Fitting a nanobody to the strands of FlgC

An exposed stretch of β-strand poses a mixed chemical problem: its backbone offers hydrogen bonds that demand a close approach, while its side chains set greasy patches beside charges. A nanobody meets such a surface here on FlgC, a flagellar basal-body rod protein from Pseudomonadota. All structures and binding effects described are computed predictions, not laboratory observations.

The target sequence is: MADIKPVMGAAQAIATSALRAQQSRMRIIAENLANANSTSKTAGGDPYRRQEPVFAAVKVDGGLGVRMTQARPDMSDFKSEYDPGHPSADAKGYVKTPNVDSLIEALDMKEAQRAYEANLNVIETARAMETRTLDLLKR

The starting nanobody is: QVQLVESGGGLVQPRGSLRLSCAASGFTISNLAMSWYRQAPGKEREMVSTIYWIRNSTNYSDSVKGRFTISRDNAKNTVYLHMNSLKPEDTAVYYCNAGGDDESPWGQGTQVTVSS

The predicted pose of the binder on its target:
């Protein structure tokens, strides 16, 4: 009566899409972290601007998955610090620094890693259940 | 099982206000771009507003900018559209979408009618 194969296939497809989305998310977070202190080469210029993933829900084989559609710049204001000796300082002695909060990015990285691992576990469980079902049918 | 359910539509007088809700079930919206679209009779579906997950950044069509406000409540898995200063040209079926393209899920829509 129960149709296990389509249900397990859908769960695997959904989790695979989420896994790939979390990989893309982690790459963006890593770029933000790597550039958290990347100031301008010119006095008074703009520093590195934080990047943010955009996700959409998408239909996958029998269910609803997720896809990263783009990375978009975070248009929040840059930080400003008084440091007149800095090469990037403007005439008033202020340096624009990236709109990246390293603590928030690091927490977001941990969350992305947890989401990645959760989806991997779903895939492994689905494959294990599929293998057991096939073993039962071989008799 | 996977659903977007719009509600809050109705008949309203010009310059009136409505709040639309889009409740998602079967999936989580917290990290998704969420959009409102509308379709008036005889016209193509058009984007109204999009809310992005980071810092609740938003985008609005020129026709609704300043009058409509999109927001989200991730704890309730719900997106809202606050519509103020309504005009007869805002009459349409309003749809919620989880990504802003045809391959993303759509709700069934809620009718908004602005009558004189």
């Amino acid at each position: 009566m129960a149709d296990i194969k389509p249900v397990m296939g859908a769960a695997q497809a959904i989790a695979t899409s989420a896994l790939r989305a979390q990989q893309s998310r982690m790459r963006i977070i890593a770029e933000n972290l790597a550039n958290a202190n990347s100031t301008s080469k010119t006095a008074g210029g703009d520093p590195y601007r934080r990047q943010e993933p955009v996700f959409a829900a998408v239909k996958v084989d029998g269910g609803l998955g997720v896809r990263m559609t783009q990375a978009r710049p975070d248009m929040s204001d840059f930080k400003s610090e008084y440091d007149p000796g800095h090469p990037s300082a403007d005439a008033k002695g202020y340096v624009k620094t990236p709109n990246v909060d390293s603590l928030i990015e690091a927490l977001d990285m941990k969350e992305a890693q947890r989401a990645y691992e959760a989806n991997l576990n779903v895939i492994e469980t689905a494959r294990a259940m599929e293998t057991r079902t096939l073993d039962l049918l071989k008799r | 099982q996977v659903q977007l359910v719009e509600s809050g539509g109705g008949l309203v007088q010009p310059r009136g206000s409505l709040r639309l809700s889009c409740a998602a079930s079967g999936f989580t919206i917290s990290n998704l771009a969420m959009s409102w679209y509308r379709q008036a009779p005889g016209k193509e579906r058009e984007m109204v507003s999009t809310i992005y997950w980071i810092r609740n950044s938003t985008n609005y069509s020129d026709s609704v900018k300043g009058r409509f406000t999109i927001s989200r409540d991730n704890a309730k898995n719900t997106v809202y559209l606050h519509m103020n200063s309504l005009k007869p040209e805002d009459t349409a079926v309003y749809y919620c979408n989880a990504g802003g393209d045809d391959e993303s899920p759509w709700g069934q829509g809620t009718q908004v009618t602005v009558s004189s």

Residues are numbered sequentially along each chain, not by an antibody scheme. In the starting model, binder A33 and A98 form backbone hydrogen bonds with target F55 and A57, and binder L32 lies across target F55, A56 and A57. Binder D101 and E103 make salt bridges to target R67. Each mutant is compared with the baseline, the best design so far.

What does P105I do in CDR3? It is predicted to be neutral. Proline rests against target A57 and L64, whereas isoleucine keeps only the L64 contact, so the ring seems dispensable. The baseline stays.

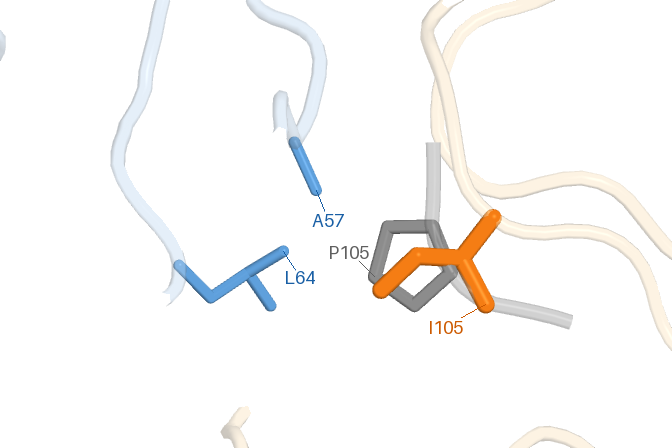
P105I is shown with the old side chain in gray, the new one in orange, and target A57 and L64 in blue. These views use one predicted model apiece and draw its polar contacts as dashes; the text follows the consensus of the predictions, so the two can differ.

How does G99V, also in CDR3, fare? Predicted affinity decreases sharply. Glycine only grazes target A56, and the mutant cannot be placed reliably. There may be no room for a side chain, or the loop may need glycine's backbone freedom.

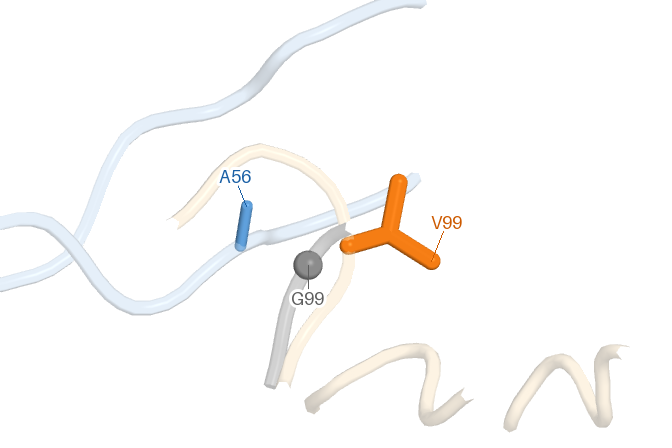
G99V is shown near target A56, with the mutant laid onto the earlier design's pose.

What happens with Y52E in CDR2? The mutation is predicted to diminish binding. Tyrosine lies against target V54 and R72, and the mutant's placement is uncertain. A flat ring plausibly covers the valine and the arginine's long side chain better than a charged group can.

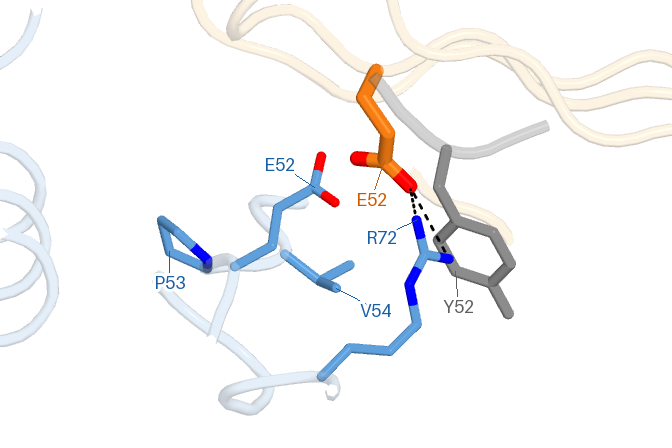
Binder mutation Y52E appears with target E52, P53, V54 and R72.

And R55W, further along CDR2? It is predicted to be deleterious. Arginine forms a salt bridge with target D74 while sitting near the like charge of target R50. The mutant has no dependable modelled arrangement, so a poor fit of the bulky indole in this polar patch is only a guess.

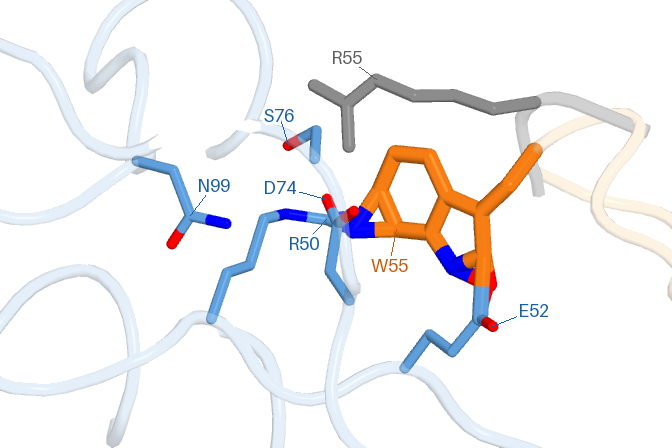
R55W is drawn with target R50, E52, D74, S76 and N99.

What comes of G99K in CDR3? A large loss of binding is predicted. In place of glycine's light touch on target A56, there is again no trustworthy binding geometry. Since lysine and valine differ so much chemically, the likely problem is losing glycine itself.

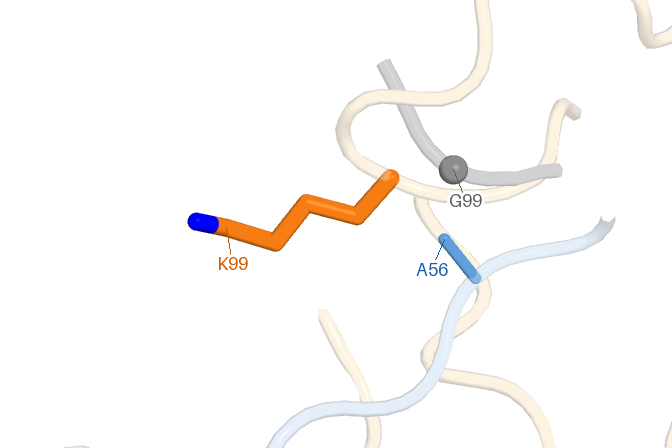
G99K appears beside target A56.

How does a positive charge in CDR2, through Y52R, compare? It is predicted to diminish binding greatly. Tyrosine's packing against target V54 and R72 gives way to an unresolved placement. With either charge disfavored, the aromatic ring seems to matter, and the starting design remains the baseline.

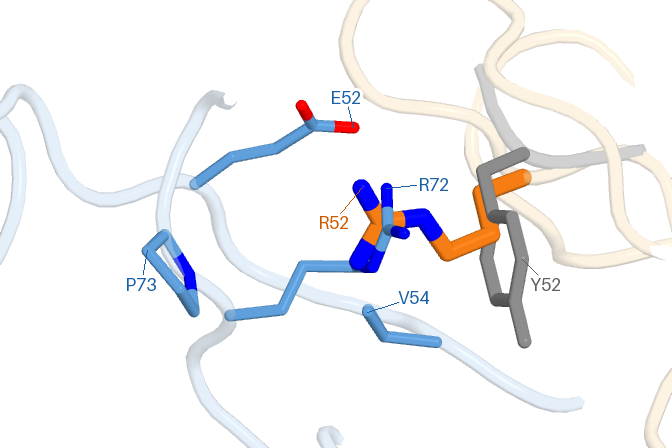
Y52R, laid onto the earlier design's pose, is shown with target E52, V54, R72 and P73.

What about W53Q, next door in CDR2? Predicted affinity increases. Tryptophan merely brushes target P53, but glutamine hydrogen-bonds to that residue's backbone and rests against target F55. A slim amide can satisfy an exposed backbone group, which may explain the gain. W53Q joins the baseline.

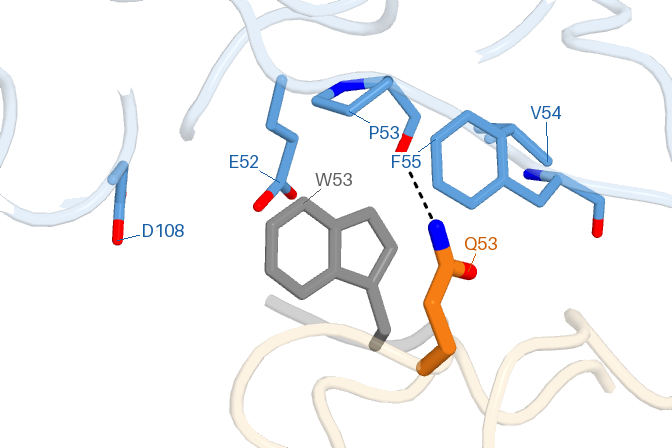
W53Q is shown among target E52, P53, V54, F55 and D108.

What does G100I do in CDR3? It is predicted to boost binding. Glycine has no lasting contact, whereas isoleucine settles against target T69, probably burying some nonpolar surface. Binder E103 also shifts its packing from target V58 to target R67. G100I is carried forward.

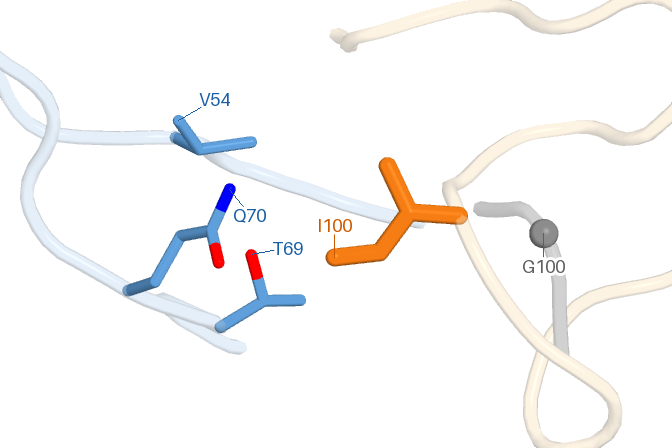
G100I appears with target V54, T69 and Q70.

How does S104K in CDR3 affect this baseline? Predicted affinity is essentially unchanged. Serine's hydrogen bond to the backbone of target A57 becomes a glancing contact, binder E103 loses its salt bridge and packing with target R67, and binder P105 leaves target A57. Binder R55 gains packing against target R50, though the contacts hardly explain why the losses cost so little. Serine stays.

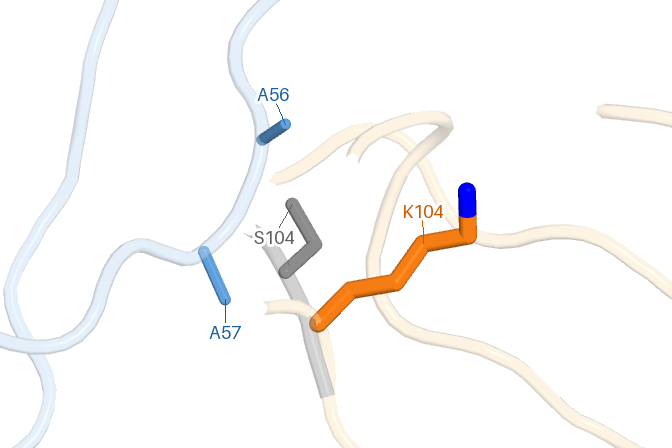
S104K is drawn beside target A56 and A57.

What follows from A98I, at the start of CDR3? The mutation is predicted to be deleterious. Isoleucine presses against target A57, but the backbone hydrogen bond to it disappears, as do the salt bridges from binder D101 and E103 to target R67. New contacts from binder L32 to target V66, and from binder Q53 to target V54 and F55, apparently do not compensate. The branched side chain may push the loop out of position, and alanine is retained.

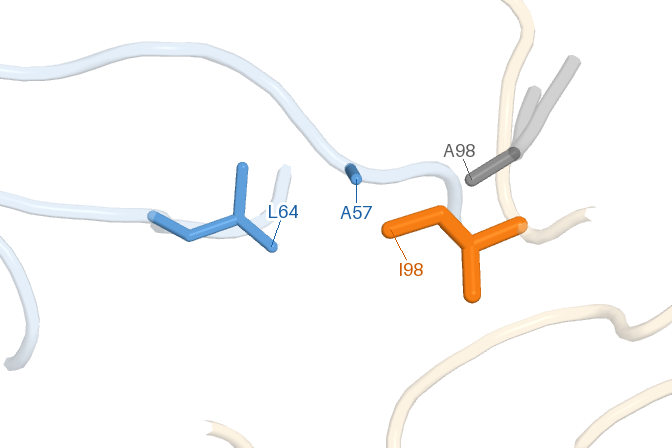
A98I appears with target A57 and L64.

What if CDR2 is trimmed by R55A? The predicted effect is neutral, so arginine stays. Alanine makes no persistent contact, giving up both the attraction to target D74 and the repulsion from target R50, which may roughly cancel. This suggests that tryptophan's earlier penalty reflects its bulk more than a missing salt bridge.

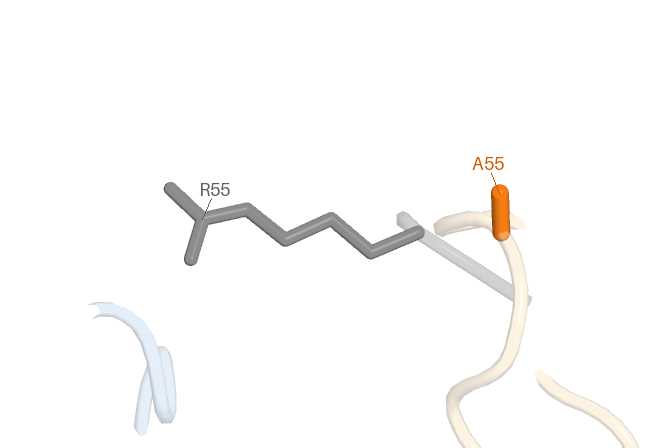
R55A is shown with the old binder laid onto the new pose and no target residue near enough to draw.

Does S57Q in CDR2 change anything? Predicted binding holds about level. Serine hydrogen-bonds to target E52 and R72 in this baseline, while glutamine only skims target R72, P73, D74 and M75. Binder I54 also loses its contact with target P53. The serine's bonds seem to add little, perhaps because water can replace them. The mutation is not kept.

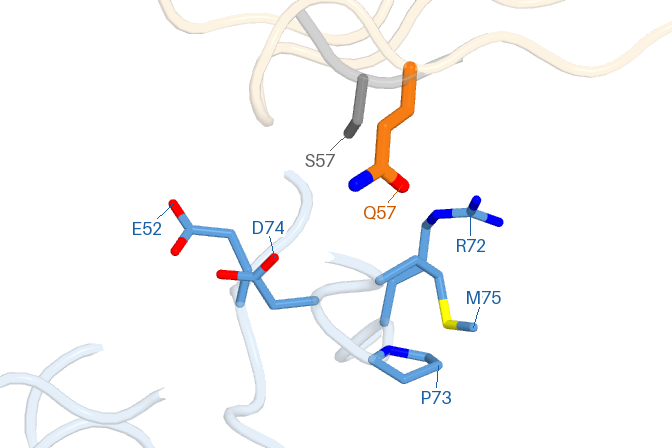
S57Q is drawn with target E52, R72, P73, D74 and M75.

How does F27E in CDR1 fare? It is predicted to be neutral, leaving the baseline as it is. Glutamate leans on target L64 just as phenylalanine does, so this contact seems not to need a ring. Elsewhere, binder Q53 gains packing with target V54 and a hydrogen bond to the backbone of target F55, and binder R55 meets target R50.

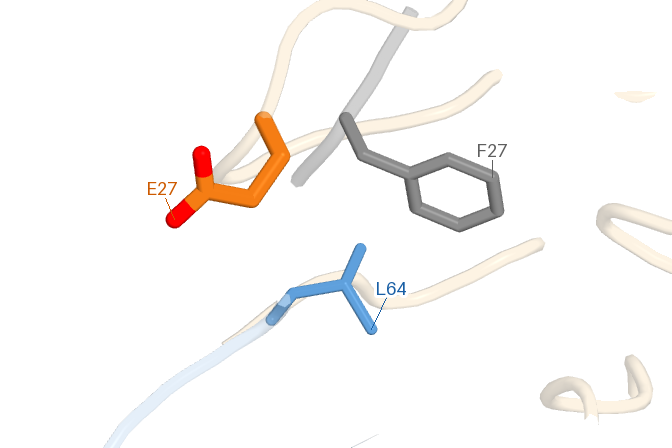
F27E appears next to target L64.

What does an aromatic ring bring to CDR3 in S104Y? Predicted affinity stays about the same. Tyrosine trades the hydrogen bond to target A57 for packing against target L64. As with lysine, binder E103 disengages from target R67 and binder P105 from target A57, suggesting that these contacts are expendable. Serine is again retained.

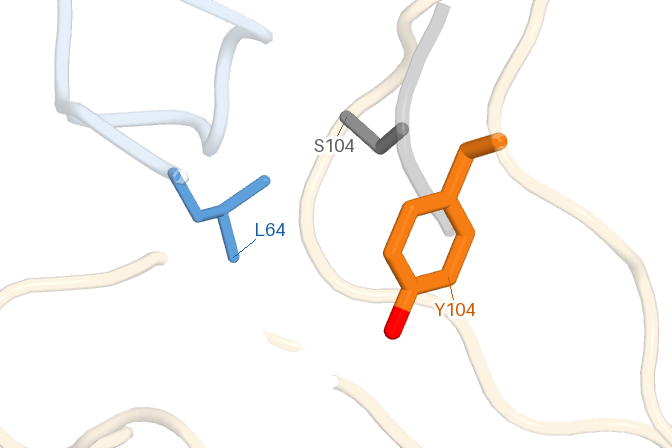
S104Y is shown with target L64, the old binder laid onto the new pose.

And N31Y in CDR1? No real change in binding is predicted. Asparagine and tyrosine both scarcely reach target F55, so the added ring seems to find nothing to cover. The baseline is unchanged.

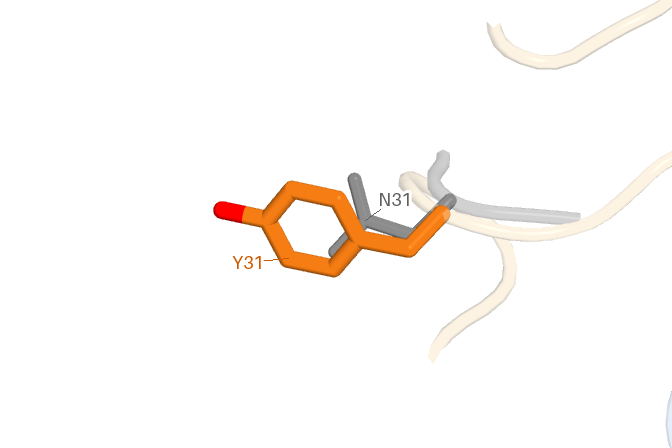
N31Y is shown with no target residue close enough to draw.

What does the CDR2 mutation Y52R do now that W53Q and G100I are present? Predicted affinity decreases, though less steeply than before. Arginine keeps the contact with target V54 and gains packing and a salt bridge with target E52. However, it puts a positive charge beside target R72, where tyrosine packs, and binder S57 loses its hydrogen bond to that residue. These costs appear to outweigh the new ion pair, so tyrosine stays.

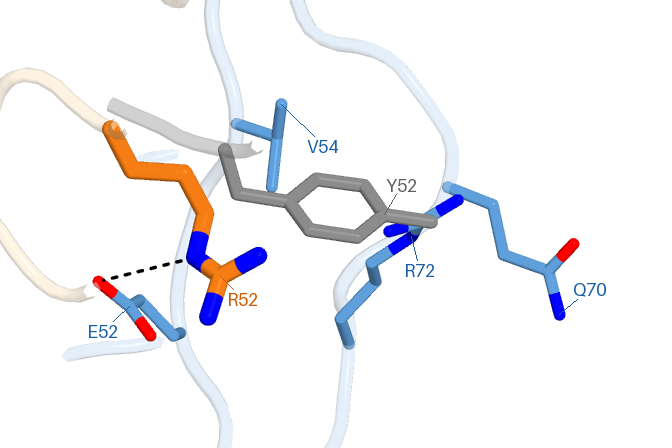
Y52R appears with target E52, V54, Q70 and R72.

What comes of I54S in CDR2? It is predicted to be beneficial and enters the baseline. Isoleucine lies against target E52 and P53, while serine only just reaches target E52. The contacts do not explain the gain, although a small polar group may be easier to accommodate beside a carboxylate.

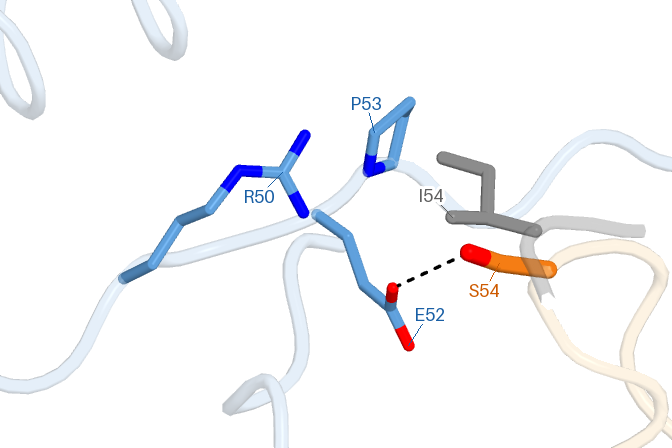
I54S is drawn with target R50, E52 and P53.

The best design overall combines W53Q, I54S and G100I. Its predicted binding is far better than that of the starting nanobody, with moderate confidence in the modelled interface.

Its sequence is: QVQLVESGGGLVQPRGSLRLSCAASGFTISNLAMSWYRQAPGKEREMVSTIYQSRNSTNYSDSVKGRFTISRDNAKNTVYLHMNSLKPEDTAVYYCNAGIDDESPWGQGTQVTVSS

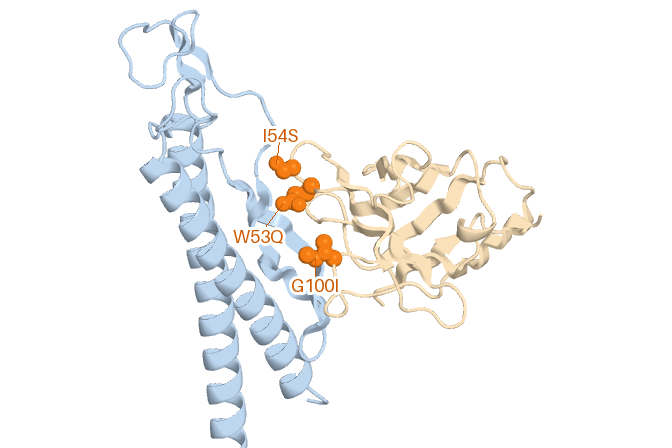
The whole final complex shows the target in pale blue and the binder in pale orange, with the side chains changed by W53Q, I54S and G100I as orange spheres.

The predictions favor a binder that lies close along the target's strand, with binder A33 and A98 bonding to the backbone of target F55 and A57. Binder L32 covers the same stretch, though neither it nor binder A33 is tested by mutation. In CDR3, the preferred pattern is alanine at 98, glycine at 99 and a nonpolar isoleucine at 100 to meet target T69. Acidic binder residues face target R67, although the salt bridge from binder E103 appears dispensable.

In CDR2, the predictions favor tyrosine at 52 against target V54 and R72, glutamine at 53 to reach the backbone of target P53, and a small polar serine at 54. Binder positions 27, 31, 57, 104 and 105 tolerate the replacements tried. The changes to avoid in the binder are branched bulk at 98, loss of glycine at 99, either charge at 52 and a large aromatic at 55.